Side-chain substitutions in a minibinder against a CUB domain-containing protein

The surface covered by the binder on its target, a CUB domain-containing protein, consisted mostly of loops, in which tyrosines lay among acidic, basic and aliphatic side chains. The 92-residue minibinder met this surface chiefly with its fifth strand and first helix. All structures and binding effects described here were computed, and none was measured.

Target sequence: NKHKACTVPLLLFKCGGILSAPSGNFSSPNFPGLYPYNTHCSWLIVVAEGSSVLLTFHYFELEYHASCAYDYIKIYNGISEDEGNLLGTFCGDISPPQFTSSWNVMSIIFHSDRHVAYRGFTVGYRKAHRGFTASYQGVCRLWYCQPGD

Starting binder sequence: QVEVVEEEELPGGWRRKTVVVRDPQGRELPVVVYLRFLPDIVEVRAEYEGRTHEARVRREGPYLDRLYNAIARLIQRVTGVEVDEDAVEPIV

Each variant was made from, and compared with, the parent sequence, meaning the best design up to that point.

(1) The predicted affinity of the A70G variant, set against the parent sequence, came out about even. Ala70, in the binder's first helix, only grazed target Tyr118, and glycine did likewise. Binder Arg77 gained contacts with target Tyr118 and the Leu62 backbone, to no evident advantage, and alanine was retained.

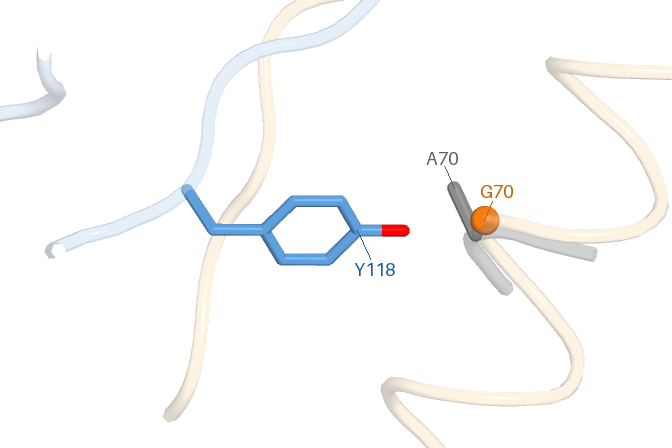
A70G beside target Tyr118, with the old side chain in gray, the new in orange and target residues in blue. Dashes in these pictures mark polar contacts in a single prediction; the text follows the consensus of the predictions, so the two can differ.

(2) With R58K+R66Y+R77I, the binder was predicted to grip the target far worse. In the parent, Arg58 on the strand lay against target Tyr37 and His115, while the helix formed salt bridges from Arg66 to target Glu63 and Asp113 and from Arg77 to target Asp93. The variant could not be placed reliably and was discarded. Lost charge pairing was a plausible cause, although no single substitution could be blamed.

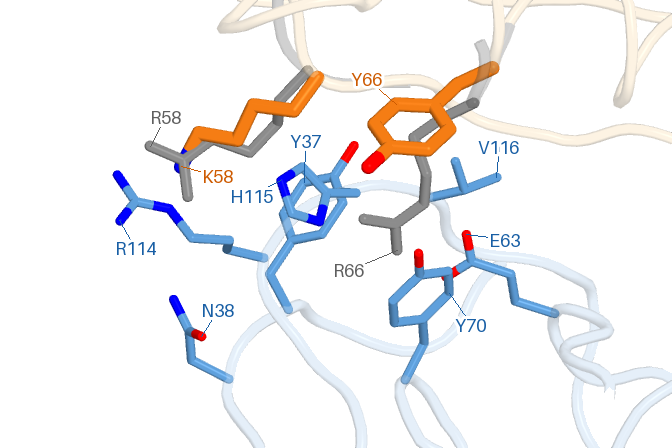
R66Y and R58K with target Tyr37, Glu63, Tyr70, Arg114 and His115.

(3) R77K left modelled binding essentially unchanged. Lysine gave up the arginine's hydrogen bond to the backbone of target Phe60, but kept the salt bridge to Asp93 and added one to Glu61. Either positive side chain therefore seemed to suit this acidic patch, and the parent sequence stood.

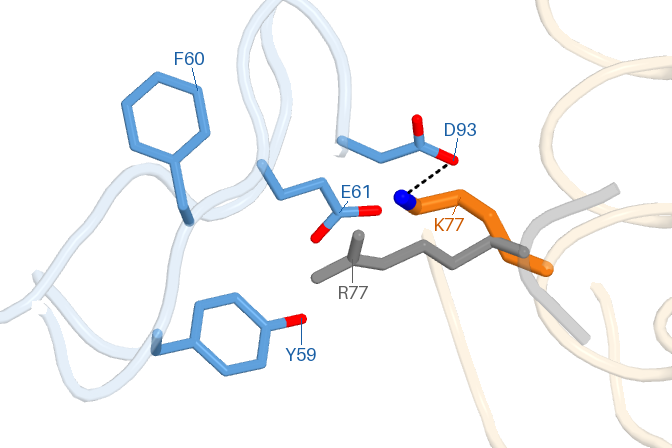
R77K with target Tyr59, Phe60, Glu61 and Asp93.

(4) The computed affinity of R56N+E60K+R73K came out level with that of the parent, which was retained. On the strand, Asn56 lost packing against target Tyr37 but preserved the main-chain hydrogen bond to Ala117, which needs no particular side chain. The loop substitution E60K removed a salt bridge to target Arg114, and Lys73 on the helix still rested against target Tyr64. Gains elsewhere, including a salt bridge from binder Glu54 to target Arg119, may have offset the losses.

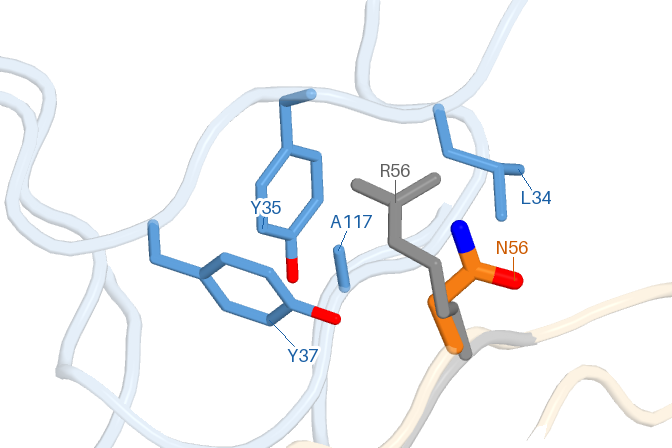
R56N with target Leu34, Tyr35, Tyr37 and Ala117.

(5) With H53L, the binder was expected to hold the target less well. His53, on the binder's strand, had formed hydrogen bonds with target Tyr59 and Glu61, whereas leucine merely brushed these residues and Arg119. Polar contacts had apparently been surrendered without compensating packing, and the substitution was dropped.

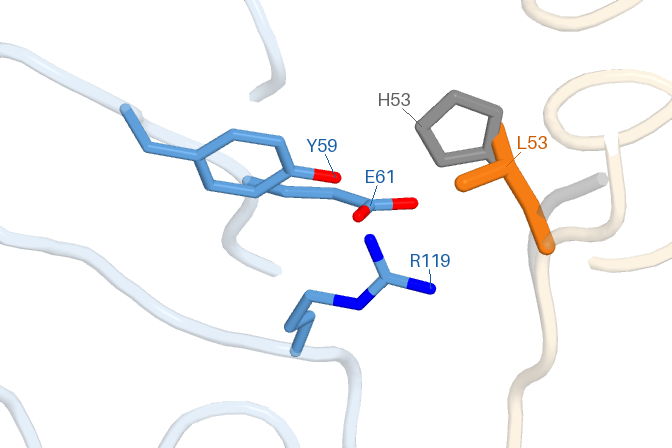
H53L with target Tyr59, Glu61 and Arg119.

(6) H53F+R73F+E85Q strengthened predicted binding, and this variant became the parent sequence. Binder Arg73 had packed only against target Tyr64, but Phe73 also lay against Glu61, Gly92, Asp93 and Tyr118. Binder Phe53 lost the histidine's hydrogen bonds and made only glancing contact, while position 85, in the second helix, had no stable contact before or after. The broad packing of the Phe73 ring was the likeliest explanation, although that substitution was not tested alone.

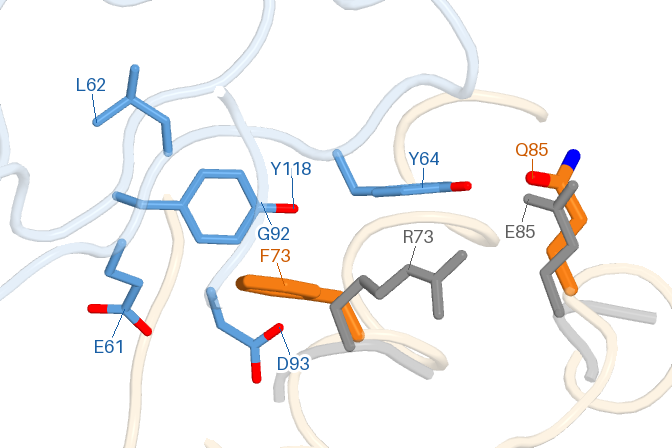
R73F and E85Q, with target Glu61, Tyr64, Gly92, Asp93 and Tyr118 drawn.

(7) The modelled affinity of the L74A variant came out ahead of the new parent's, and the substitution was carried forward. Leu74, on the binder's first helix, had packed against target Tyr118, whereas alanine made no lasting contact. Binder Phe53 now settled against target Glu61 and Tyr118, and binder Glu54 gained a salt bridge to target Arg119. Trimming the leucine may have made room for the aromatic ring.

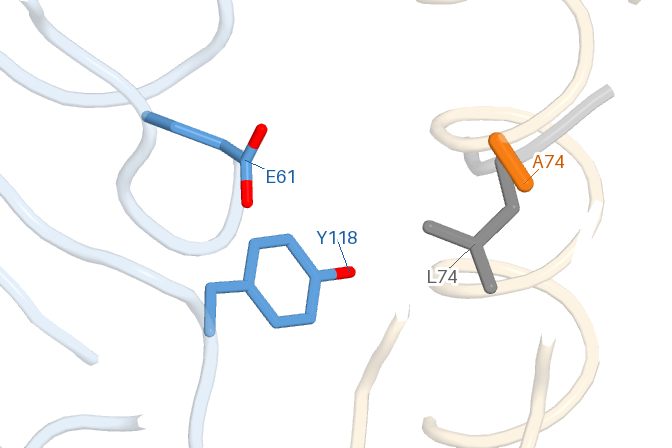
L74A with target Glu61 and Tyr118.

(8) With A55I+R58M+R66H, the binder's predicted grip was far worse, and the variant was set aside. On the strand, the bulkier Ile55 reached target Val116 as well as Tyr118, and Met58 lost a hydrogen bond to the backbone of target Arg114. Binder His66 formed hydrogen bonds with target Glu63 and His115, but neither of the arginine's salt bridges. Binder Phe53 also lost its packing, so both crowding and lost charge may have contributed.

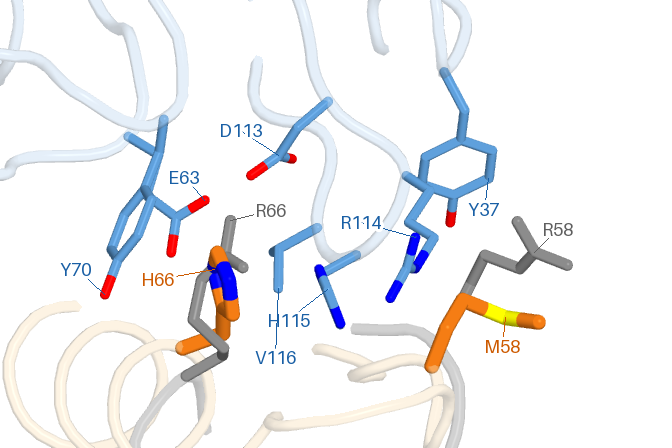
R66H and R58M with target Tyr37, Glu63, Tyr70, Asp113, Arg114 and His115.

(9) R77H weakened computed binding and was not kept. In this parent, Arg77 formed salt bridges with target Glu61 and Asp93 and hydrogen bonds to the backbone of Phe60 and Asp93. Histidine, shorter and mostly neutral, scarcely reached the patch. Together with the earlier tolerance of lysine, this suggested a need for both length and positive charge.

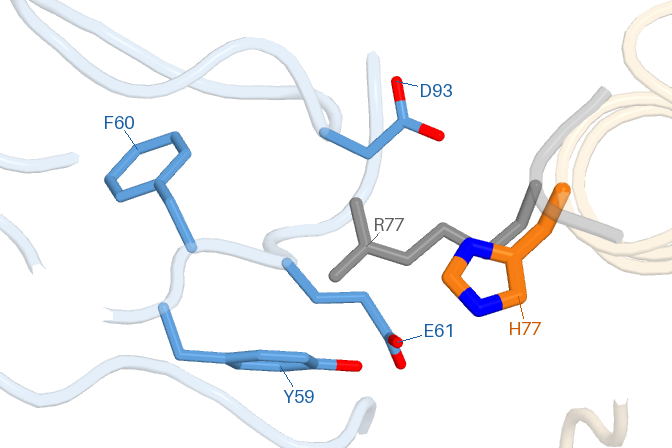
R77H with target Tyr59, Phe60, Glu61 and Asp93.

(10) The predicted affinity of the A70N variant fell far behind that of the parent, whose Ala70 by now packed against target Tyr118. Asparagine added a hydrogen bond to that tyrosine and contact with target Val116, but binder Asn69 lost its hydrogen bond to the backbone of target Tyr64. Since glycine had been tolerated earlier, the site probably had room only for a small residue. Alanine stayed.

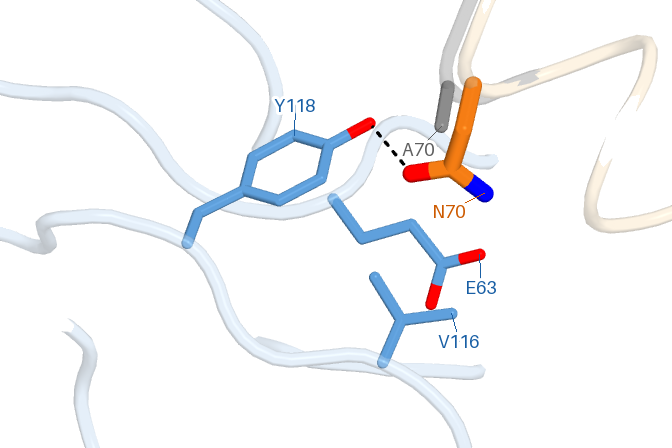
A70N with target Glu63, Val116 and Tyr118.

(11) With V57Q, the binder was predicted to hold the target far more weakly. Val57, on the binder's strand, had packed against target Val116, and the glutamine variant yielded no dependable bound structure. A longer, polar side chain presumably suited this nonpolar contact poorly, and valine, which also favors strand conformations, was retained.

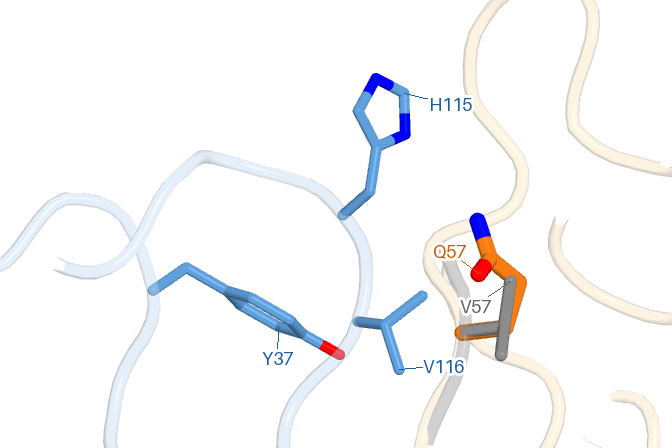
V57Q with target Tyr37, His115 and Val116.

(12) R66K greatly weakened modelled binding and was rejected. Like arginine, lysine formed salt bridges with target Glu63 and Asp113 and packed against Tyr70, His115 and Val116, so the contacts did not explain the result. Arginine's flat guanidinium group may have spanned the two carboxylates with better geometry.

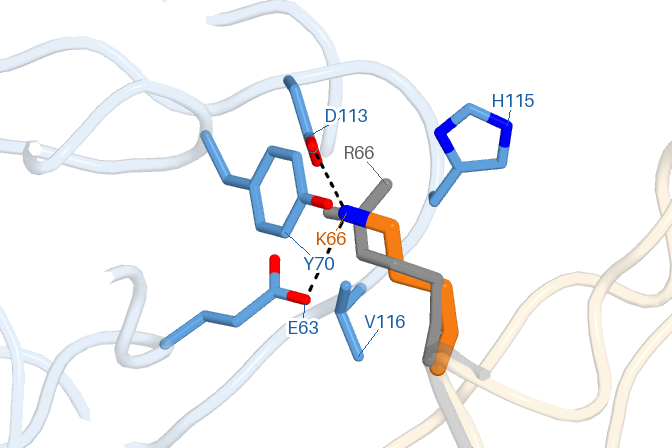
R66K with target Glu63, Tyr70, Asp113, His115 and Val116.

(13) The computed affinity of the F53A variant came out far below the parent's. Alanine removed the ring that had lain against target Glu61 and Tyr118, and no reliable complex was obtained. Binder Phe53, marginal when first introduced, thus appeared to be important once position 74 was small, and it was kept.

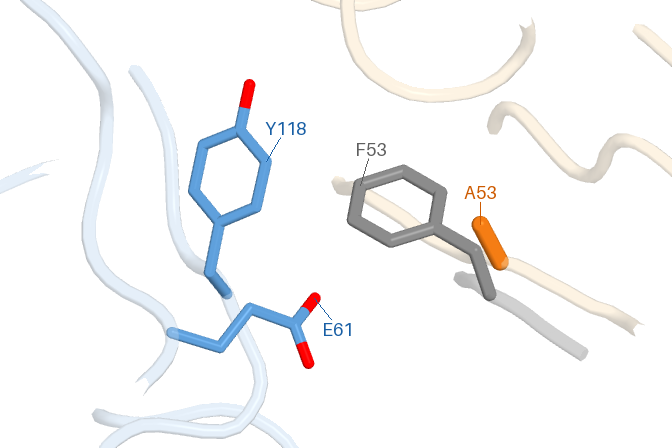
F53A with target Glu61 and Tyr118.

(14) With R66D, the expected grip on the target was far poorer, and the parent again stood. The variant had no well-defined binding position. Aspartate would have brought a negative charge toward target Glu63 and Asp113, the arginine's partners, probably turning attraction into repulsion.

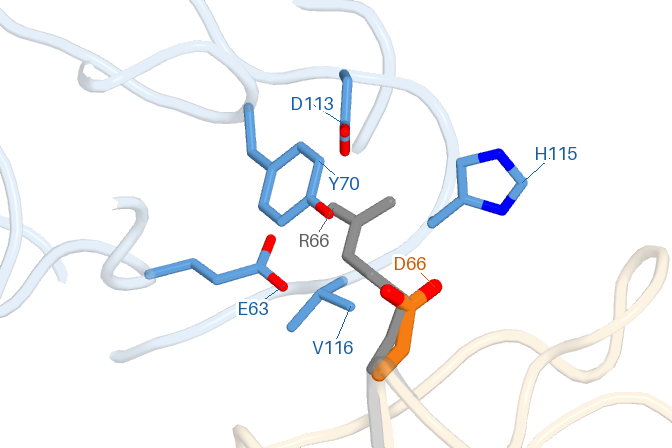
R66D, superimposed on the parent's pose, with target Glu63, Tyr70, Asp113, His115 and Val116.

(15) A55S+R58A+F73R sharply weakened predicted binding and was not adopted. In the parent, Ala55 and Phe73 both lay against target Tyr118, and Arg58 against target Tyr37 and His115. Loss of packing along both strand and helix was a reasonable inference, but the variant's placement was uncertain and the individual effects could not be separated.

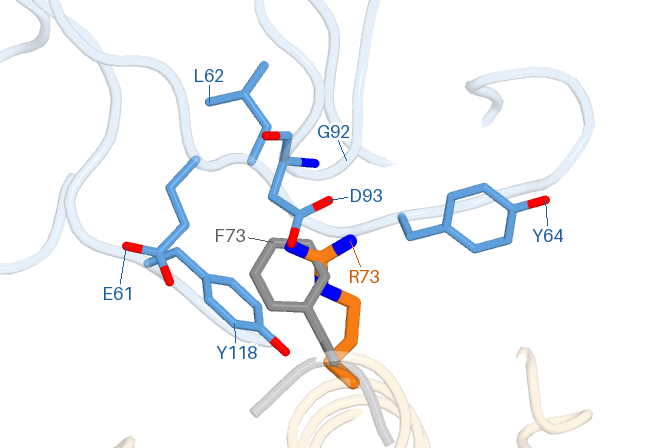
F73R with target Glu61, Tyr64, Gly92, Asp93 and Tyr118.

(16) The modelled affinity of the R58I variant came out behind that of the parent. Isoleucine preserved the packing against target Tyr37 and His115 and the main-chain pairing with His115, but lost the hydrogen bond to the Arg114 backbone. Arginine, which was retained, therefore seemed to contribute through its polar tip.

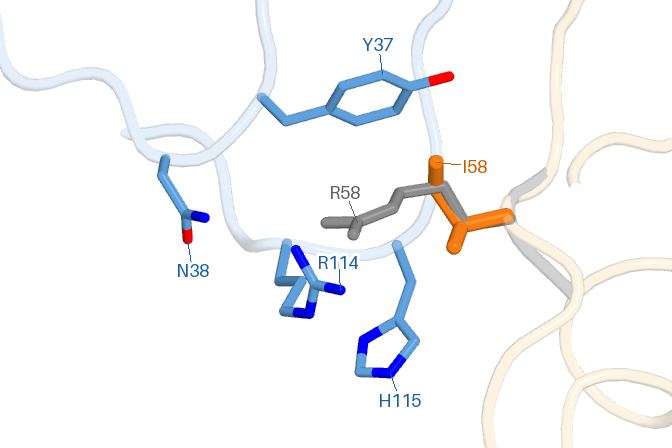
R58I with target Tyr37, Asn38, Arg114 and His115.

The best design overall was variant 7, which carried H53F+R73F+L74A+E85Q. It was predicted to bind far better than the starting design, and its interface was modelled with confidence.

Final binder sequence: QVEVVEEEELPGGWRRKTVVVRDPQGRELPVVVYLRFLPDIVEVRAEYEGRTFEARVRREGPYLDRLYNAIAFAIQRVTGVEVDQDAVEPIV

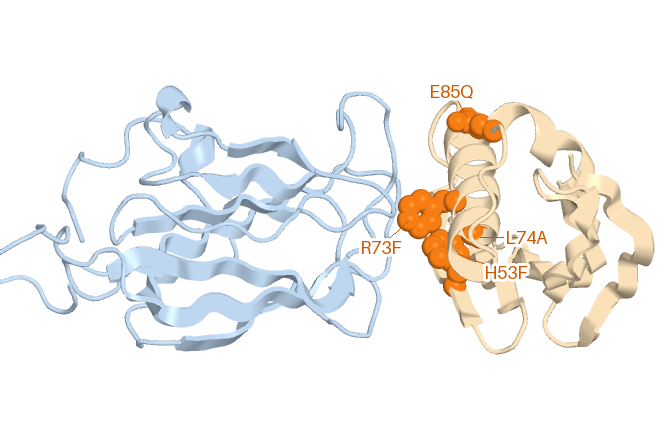
The final complex, with the target in pale blue, the binder in pale orange and side chains that differ from the start as orange spheres.

Taken together, the predictions favored a binder whose strand paired, through the main chain at positions 56 and 58, with target Ala117 and His115, and whose nonpolar side chains surrounded target Tyr118. The preferred arrangement there combined phenylalanines at binder positions 53 and 73 with small residues at 70 and 74. Alanine remained at 55, although it was varied only in combination. Further along the binder's strand, valine at 57 suited target Val116, and arginine at 58 supplied both packing and a hydrogen bond.

At the target's acidic patches, the predictions favored long, positive side chains: specifically arginine at binder position 66, facing target Glu63 and Asp113, and arginine or lysine at 77, facing target Glu61 and Asp93. They argued against replacing binder Arg66 even with lysine, removing the ring at 53, enlarging 70, placing a long polar residue at 57, or using shorter, uncharged residues at 58 and 77.